# Mutating a minibinder against an Actinomycetes monooxygenase

Target, a monooxygenase from Actinomycetes: MLGNFPSGVAVIAARDEEGPAGFACQSFSSLSLDPPLVLFLVGRASASWPRIARAGAFCATVLGGEQGGLCRAFAVSGADKFAGVAHTPAPVTGSPLLAGGTAWADCVIRAVHTGGDHLIVVGRIEALGTTGDGEPLVFHRGRFRELRAPEGPGSGSARAG

Starting minibinder: SDFSFFADNYSDEIKELLQIEYEIAEKQLEYLEENGEDDSEVTRFFRIVDTSFLSIVRRLFYNS

Predicted starting complex, target first:
């Protein structure tokens, strides 16, 4: 089951006066190491985006390989996305940081650009982290205590996901 | 699979952006493999994100 779920899905979450809001995003990407910037794409018709925009901030939680059910829950429109979903306030913005992910970035929105039927949202990372012993994405050259080293140049073409 | 719908929703402009970001992520992983501290939280974070993004873009464009 989980083998069919693409790794690297992130939930983009924010909080407003109505509570937490967010959506599952396959376009979450790094943009810059210095300054530390990320981006994501969101459809212009997204029900979540107006709430995230109003918050001016978000936390991106990169889902682990076992979180396919969570991903499906966030891909469906509706008010119940956060029902039963463990989260804590992210350290700088207070945006919902979901439990069980492999990494997270606590961000302030810096820019929004248009791209046809989507918006390109740029966030500055204010805090980031990797979560404990959750199942990590594949690494070949390094250890997060139990992680392997990143892959060397001799295996570079094996970056196939 | 329901996940192929992202590729169907993207304009040509967005697809070009995703290809550019794919190339950037490849270069960042190469940089981090050569220069990053393995136990640095910053290095681990960007490695996770870039690896995840490459996997997703491949699935979106190859529909597999």
């Amino acid at each position: 089951m989980l083998g069919n779920f693409p790794s690297g899905v992130a939930v983009i979450a924010a909080r407003d006066e109505e509570g937490p809001a967010g959506f599952a995003c396959q376009s979450f990407s790094s943009l810059s190491l210095d300054p530390p910037l990320v981006l994501f794409l969101v459809g212009r018709a997204s029900a979540s985006w107006p709430r995230i925009a109003r918050a001016g901030a978000f936390c991106a939680t990169v889902l682990g390989g076992e979180q396919g059910g969570l991903c499906r829950a966030f891909a469906v429109s509706g008010a119940d996305k956060f029902a039963g979903v463990a989260h804590t306030p992210a350290p700088v913005t207070g945006s919902p940081l979901l439990a069980g992910g492999t990494a997270w970035a606590d961000c302030v929105i810096r820019a929004v650009h248009t791209g046809g039927d989507h918006l390109i949202v740029v966030g500055r990372i204010e805090a980031l982290g990797t979560t404990g012993d959750g199942e990590p994405l594949v690494f070949h050259r390094g250890r997060f205590r139990e992680l392997r080293a990143p892959e060397g140049p001799g295996s570079g073409s094996a970056r196939a996901g | 699979s329901d996940f192929s719908f992202f590729a169907d929703n993207y304009s040509d402009e967005i697809k070009e952006l995703l290809q550019i970001e794919y190339e950037i992520a490849e270069k960042q992983l190469e940089y981090l493999e050569e220069n990053g501290e393995d136990d640095s939280e910053v290095t681990r974070f960007f490695r996770i994100v870039d690896t995840s993004f490459l996997s997703i873009v491949r699935r979106l464009f190859y529909n597999s």

All structures, gains, losses and neutral effects described here are computed, not measured.

## F3Y/E33L

Binder loop residue F3 rests against target C71, while E33 in binder helix 1 has no steady contact. What happens when the first gains a hydroxyl and the second becomes leucine?

Result: The variant scores far below the starting design, which remains the baseline. It cannot be placed reliably on the target, so no contacts explain the loss.

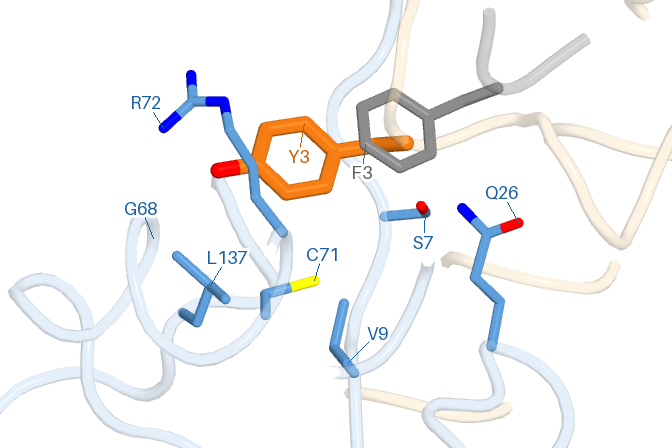
F3Y near target V9, Q26 and C71, with the old side chain gray, the new one orange and target residues blue. Dashes in these pictures mark polar contacts in a single prediction; the text goes by what most predictions agree on, which may be fewer bonds.

## F3E/F53G/R59K

Binder F3 touches target C71, and in helix 2, binder F53 and R59 meet target S29 and P6. How does the design respond to replacing both rings and swapping arginine for lysine?

Result: The calculation strongly disfavors the set and finds no dependable binding mode. Lost aromatic surface may contribute, as may glycine's tendency to loosen a helix.

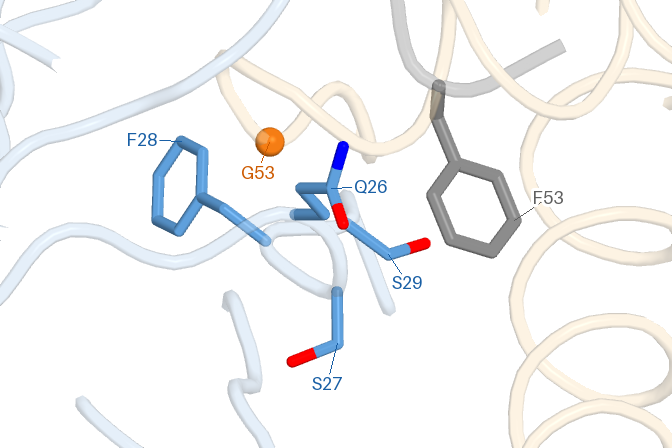
F53G overlaid on the baseline pose, near target Q26, S27, F28 and S29.

## E21Q/S52N

In binder helix 1, E21 hydrogen-bonds to target S29 and touches target L39. Binder S52, in helix 2, lies against target G8. What do amides do at these positions?

Result: The modelled interface improves greatly, and E21Q/S52N becomes the baseline. Q21 keeps the old contacts and adds a hydrogen bond to the backbone of target S30, while N52 stays against target G8. Binder E41 gains a hydrogen bond to target T130, and binder D50 loses its bond to target S30. Glutamine is neutral and can donate hydrogen bonds, which may suit this strand better than a carboxylate, although the credit cannot be divided between the mutations.

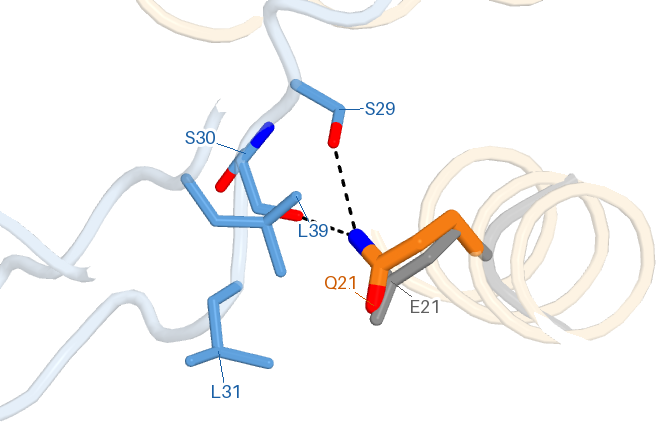
E21Q beside target S29, S30, L31 and L39.

## E13N/Q21E

Binder E13, in helix 1, has no steady partner, whereas binder Q21 bonds to target S29 and S30. Does it matter which position carries the negative charge?

Result: Moving it is predicted to be very harmful, leaving the binder's placement uncertain. Since N52 is still present, the loss hints that glutamate is a poor fit at binder position 21, though E13N may contribute.

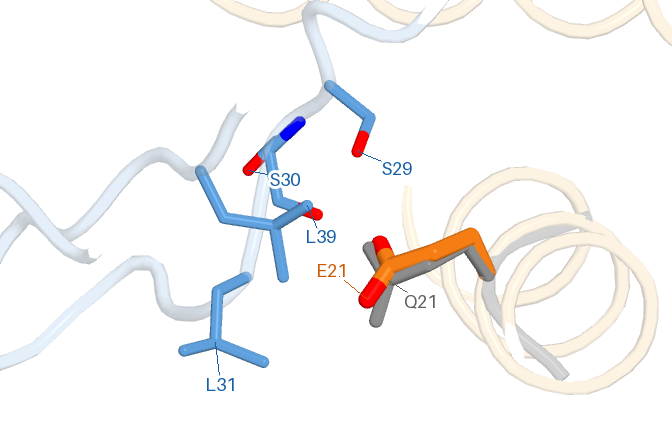
Q21E overlaid on the baseline pose, near target S29, S30 and L39.

## S11K/I14M/V49Y

Binder loop residue S11 grazes target D117, binder I14 in helix 1 meets target L41, G115 and H118, and binder V49 in helix 2 covers target F28 and S29. How do longer side chains fare?

Result: They score far below the baseline, with no trustworthy pose. Tyrosine may be too large for the space valine fills, but its effect is not isolated.

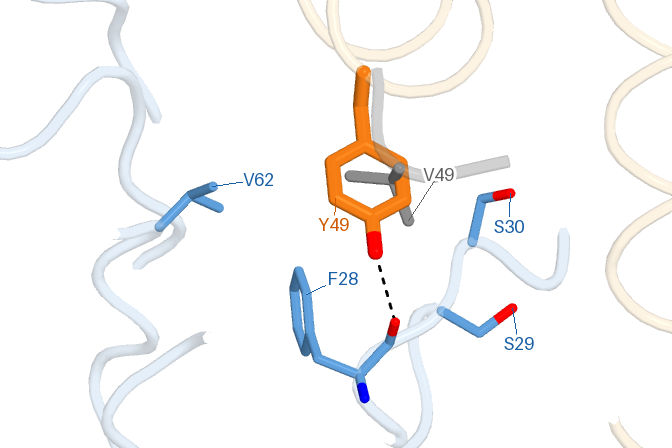
V49Y among target F28, S29, S30 and V62.

## Y10V/E13Q/E41K

Binder loop residue Y10 touches target H118, and binder E13 is free. In helix 2, binder E41 hydrogen-bonds to target T130 and lies along G134 and L137. What follows from shrinking the first, neutralizing the second and reversing the third's charge?

Result: The modelled interface deteriorates sharply, and the binder shifts. V10 now meets target L2, Q13 brushes target G115 and G116, and K41 only skims target L128. Lysine cannot accept hydrogen bonds as glutamate does, so losing the link to target T130 is a plausible cause.

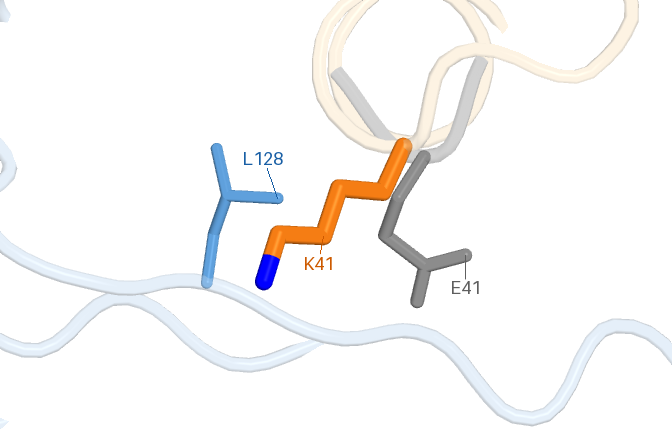
E41K near target L128, with the old binder overlaid on the new pose.

## S1T/L32A

The binder's terminal S1 has no steady contact, and its L32 in helix 1 only brushes target L33. Do such peripheral positions matter?

Result: This pair is strongly disfavored. Neither new residue holds a contact, the pose moves, and binder Q21 loses its bond to the backbone of target S30. The local contacts do not explain so large a drop.

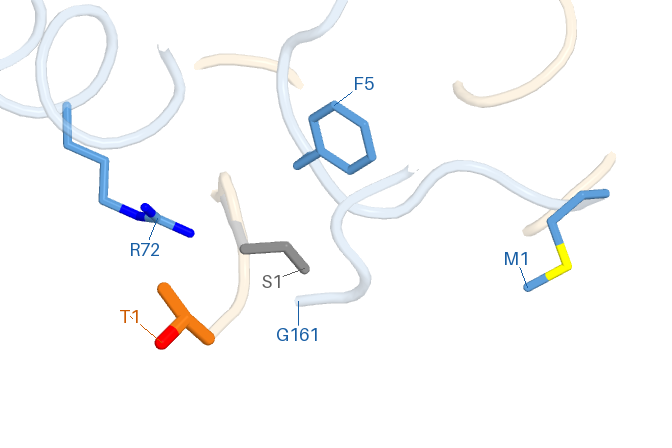
S1T with target M1, F5, R72 and G161.

## L32F/N52D

Binder L32 sits at the edge of target L33, and binder N52 rests on target G8. What if they become an aromatic residue and an acid?

Result: The variant falls far below the baseline and has no well-defined pose. A carboxylate beside target G8 might lose water without gaining a partner, though the added ring could also be responsible.

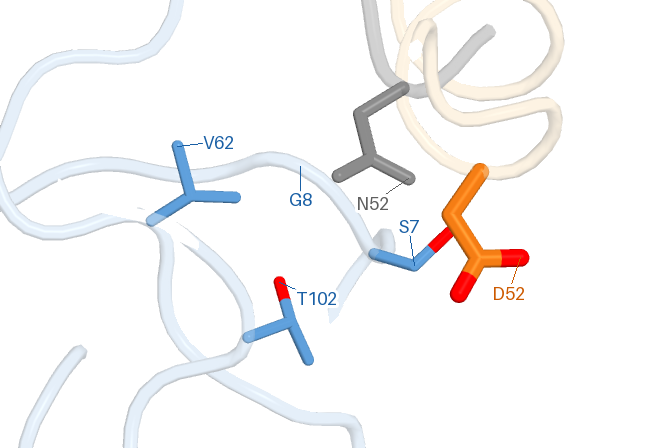
N52D overlaid on the baseline pose, near target S7, G8, V62 and T102.

## Y10F/Q21V

Binder Y10 leans on target H118, while binder Q21 bonds to target S29 and S30 and touches L39. What is the effect of removing their polar groups?

Result: The change is predicted to be harmless, scoring about level with the baseline, and is not carried forward. F10 still meets target H118, and V21 keeps target L39 without the hydrogen bonds. New bonds from binder S4, R44 and D50 to target Q26, T130 and S30, respectively, may compensate. Avoiding a negative charge at binder position 21 may therefore matter more than having an amide there.

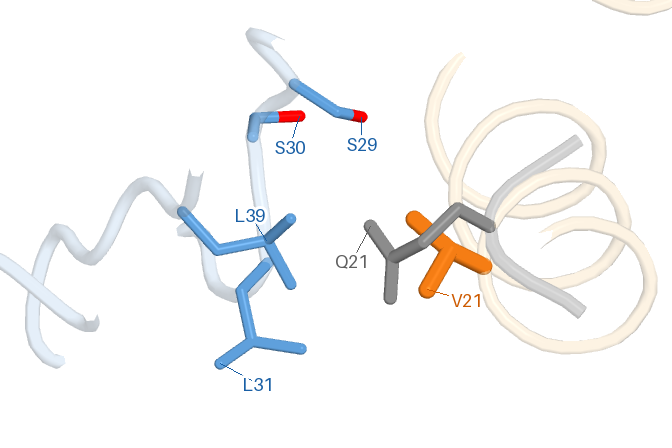
Q21V beside target S29, S30, L31 and L39.

## F5Y/F6Y/F46Q

Binder loop residue F5 contacts the target's F5 and Q26, and binder F6 grazes that same Q26. Binder F46, in helix 2, covers target S30, L33 and I125. How do more polar side chains perform here?

Result: The calculation heavily disfavors them and cannot settle on a pose. Glutamine probably covers the target's leucine and isoleucine poorly, but the new hydroxyls may share the blame.

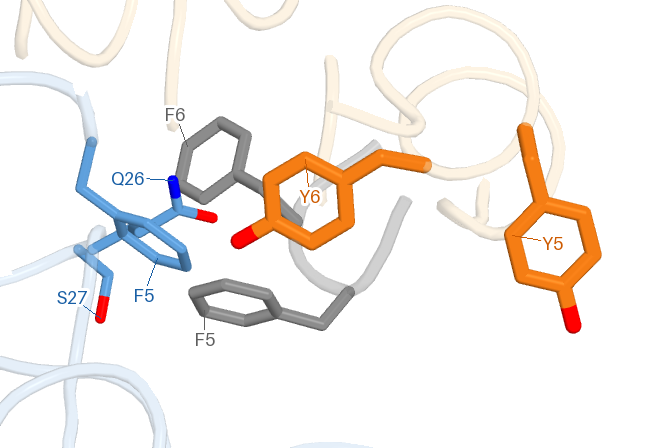
F5Y/F6Y overlaid on the baseline pose, near target F5, Q26 and S27.

## E41I/F46S/I56V

Along binder helix 2, E41 bonds to target T130, F46 spans target S30, L33 and I125, and I56 meets target G8 and Q26. What comes of making the first nonpolar and shrinking the others?

Result: The combination is predicted to be very harmful, and no reliable complex emerges. It may be costly to remove a hydrogen-bonding group and a hydrophobic ring together.

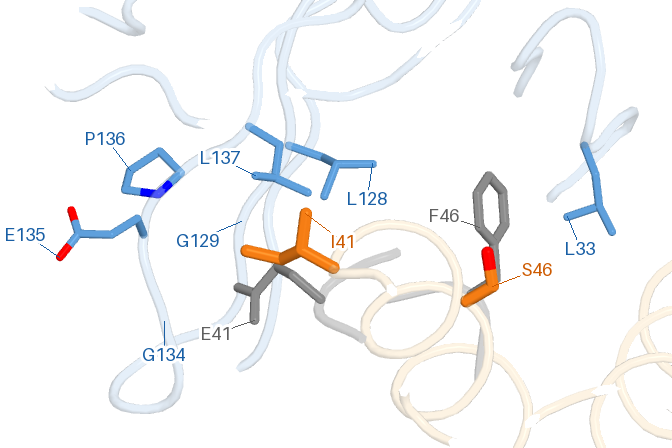
E41I/F46S overlaid on the baseline pose, near target L33, L128, G134 and L137.

## I14N/F46L/V49F

Binder I14 lies against target L41, G115 and H118. Binder F46 and V49 cover target F28, S29, S30, L33 and I125 between them. What happens if I14 turns polar and the ring moves from position 46 to 49?

Result: The variant scores far below the baseline, with its placement unresolved. As with V49Y, crowding at binder position 49 is possible, but both aromatic replacements arrive with a mutation of binder I14.

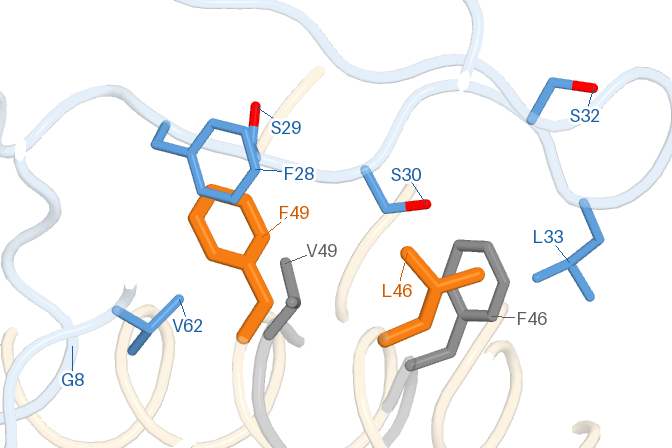
V49F/F46L overlaid on the baseline pose, near target F28, S29, S30 and L33.

## R44K/F45E/F46I

In binder helix 2, R44 touches target T130, F45 nestles among target A103, W104, A105, I125 and L128, and F46 reaches target L33 and I125. How does this stretch respond to an acid between two milder mutations?

Result: It is strongly disfavored, and no credible pose remains. The likeliest cause is a charge replacing the ring in a largely hydrophobic pocket.

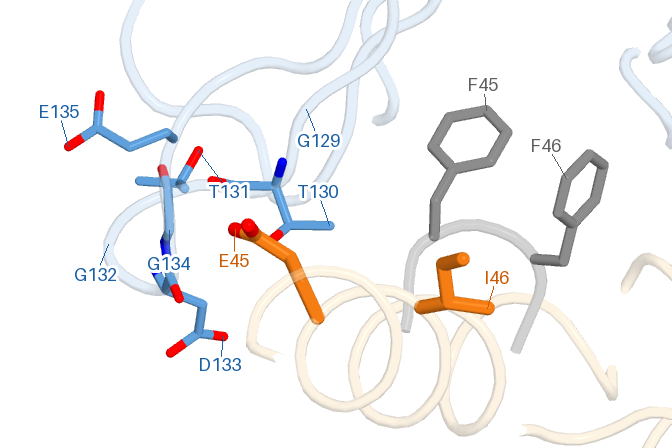
F45E/F46I overlaid on the baseline pose, with target G129 through E135.

## Y10F/L17Y/E41S

Binder Y10 meets target H118, binder L17 in helix 1 touches target I120, and binder E41 bonds to target T130. What is the balance of dropping a hydroxyl, adding a ring and shortening the acid to serine?

Result: The modelled interface deteriorates. F10 keeps target H118 and Y17 adds target L39, but S41 retains only target L137, and binder Q21 loses its bond to target S29. Because Y10F also appears in a neutral variant, suspicion falls on the others, especially a serine that seems too short to reach target T130.

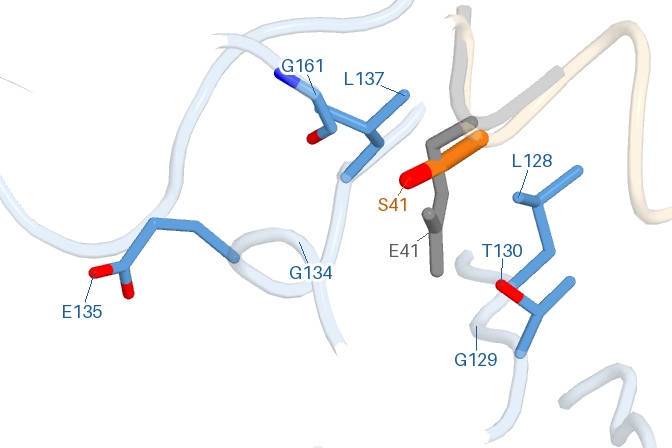
E41S near target T130, G134 and L137.

## D2V/F45Y/F53N

Binder loop residue D2 has no steady contact in the baseline. Binder F45 fills the pocket around target A103 and I125, and binder F53 lies over target S27 and S29. What if D2 turns nonpolar and both phenylalanines become more polar residues?

Result: The set is predicted to be very harmful and yields no dependable pose. Burying the tyrosine hydroxyl or losing nonpolar surface at binder position 53 could each contribute.

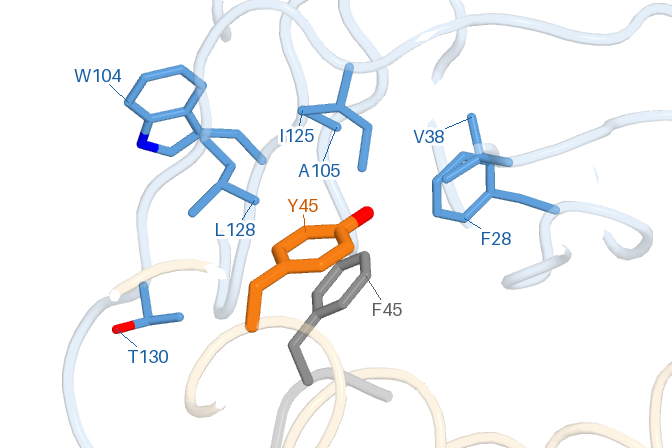
F45Y among target F28, W104, A105, I125 and L128.

## Q21M/F45Y

Binder Q21 bonds to target S29 and S30, and binder F45 sits in the hydrophobic pocket lined by target I125 and L128. How does the tyrosine fare when paired with methionine at position 21?

Result: This variant scores far below the baseline. M21 keeps only target L39, while Y45 holds the pocket contacts and adds target T130. Since the variant with Q21V tolerates losing the same hydrogen bonds, a poorly accommodated hydroxyl is the stronger suspect, though methionine is not cleared.

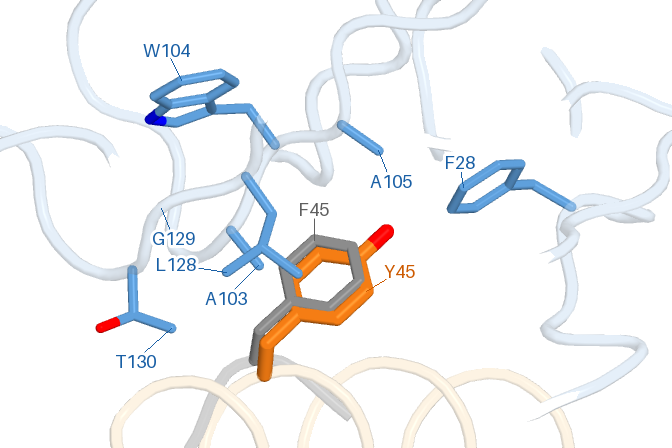
F45Y among target A103, W104, A105, L128 and T130.

## L17F/F53M/I56T

Binder L17 touches target I120, binder F53 covers target S27 and S29, and binder I56 meets target G8 and Q26. What happens when helix 1 gains a ring and helix 2 takes slimmer side chains?

Result: The mutations are predicted to be helpful and join E21Q/S52N in the baseline. F17 reaches target L39 and L41 as well as I120. M53 keeps the serine contacts, and T56 retains only target Q26. Binder F45 gains target F28, while binder Q21 leaves target L39. Fuller coverage of the aliphatic patch by F17 is a reasonable explanation, but no variant tests it alone.

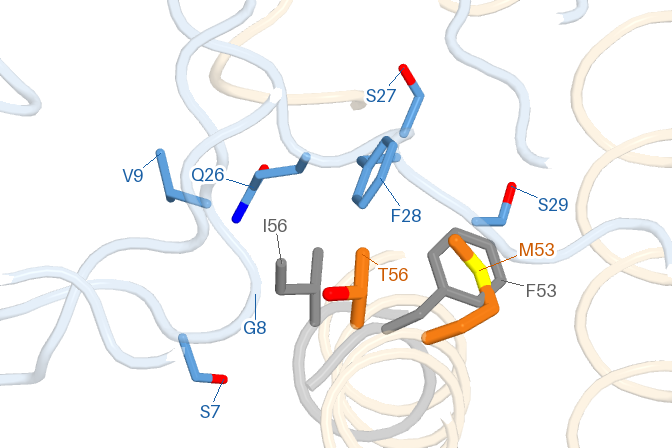
F53M/I56T near target G8, Q26, S27 and S29.

## R44M/I48L/M53E

On binder helix 2, R44 touches target T130, I48 meets target A103 and T130, and M53 lies across target S27 and S29. What follows from removing a positive charge, reshaping the isoleucine and adding an acid?

Result: The calculation strongly disfavors the variant and cannot position it reliably. Glutamate, like glycine and asparagine before it, may lack the nonpolar bulk that binder position 53 seems to prefer.

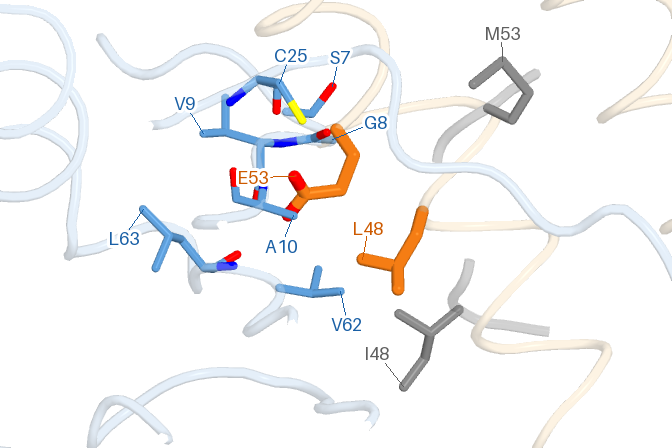
M53E/I48L overlaid on the baseline pose, near target S7, G8, V9 and V62.

## Q28M/L32I/T56V

In helix 1, binder Q28 hydrogen-bonds to target S30 and touches target L33, which binder L32 grazes. Binder T56 meets target Q26. How does a wholly nonpolar set compare?

Result: It scores below the baseline and is not kept. M28 lies against target S30, S32 and L33 without the hydrogen bond, I32 has no steady contact, and V56 regains target G8. Binder F5 also loses target C71. The added packing may not repay the lost amide bond, even though binder D50 now bonds to target S30.

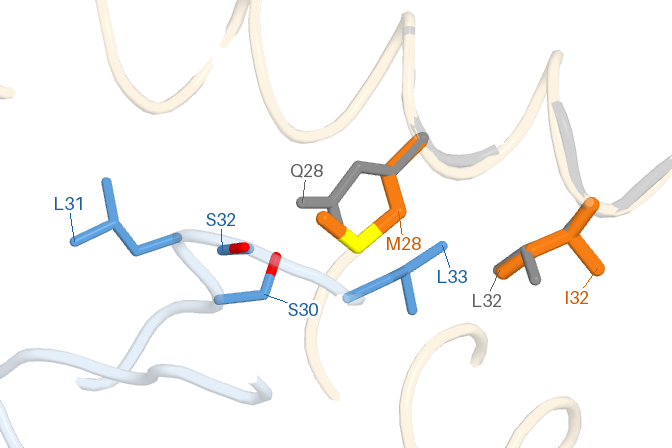
Q28M/L32I beside target S30, L31, S32 and L33.

## What does this target want from a binder?

The best design carries L17F/E21Q/S52N/F53M/I56T and scores far above the start, with a confidently predicted interface.

Final sequence: SDFSFFADNYSDEIKEFLQIQYEIAEKQLEYLEENGEDDSEVTRFFRIVDTNMLSTVRRLFYNS

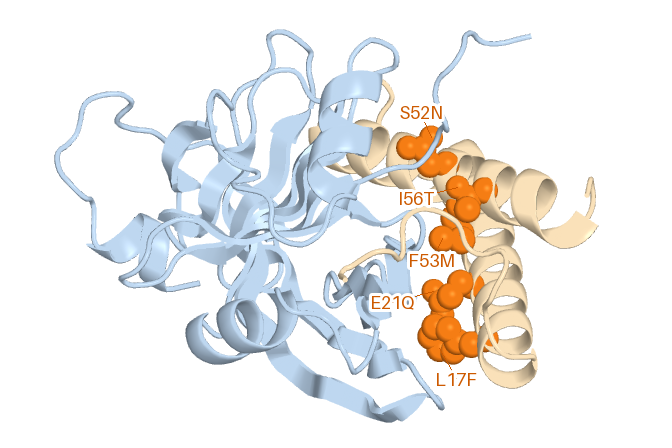
The whole final complex, with the target pale blue, the binder pale orange and side chains that differ from the start as orange spheres.

The predictions favor two helices laying nonpolar side chains across the target's strands. On binder helix 2, F45 fills the pocket of target F28, A103, W104, A105, I125 and L128. Binder F46 covers target L33 and I125, a compact V49 sits over target F28 to S30, and methionine or phenylalanine at binder position 53 covers target S27 and S29. On binder helix 1, I14, F17 and L18 share the patch around target L39, L41 and I120.

Around this core, the calculations favor glutamate at binder position 41 bonding to target T130, glutamine at position 28 bonding to target S30, and a neutral glutamine or valine at position 21. In the binder's opening loop, a ring at position 10 meets target H118. The final model also places binder F5 against target V9, C71 and A75, and gives binder D2 hydrogen bonds around target S46 to S48 and a salt bridge to target K81.

Disfavored variants include those with an acid at binder position 21, 45, 52 or 53, tyrosine at 45, a ring at 49, or a replacement for E41 or F46. Every variant combines mutations, so these preferences are inferences from predictions and not isolated effects.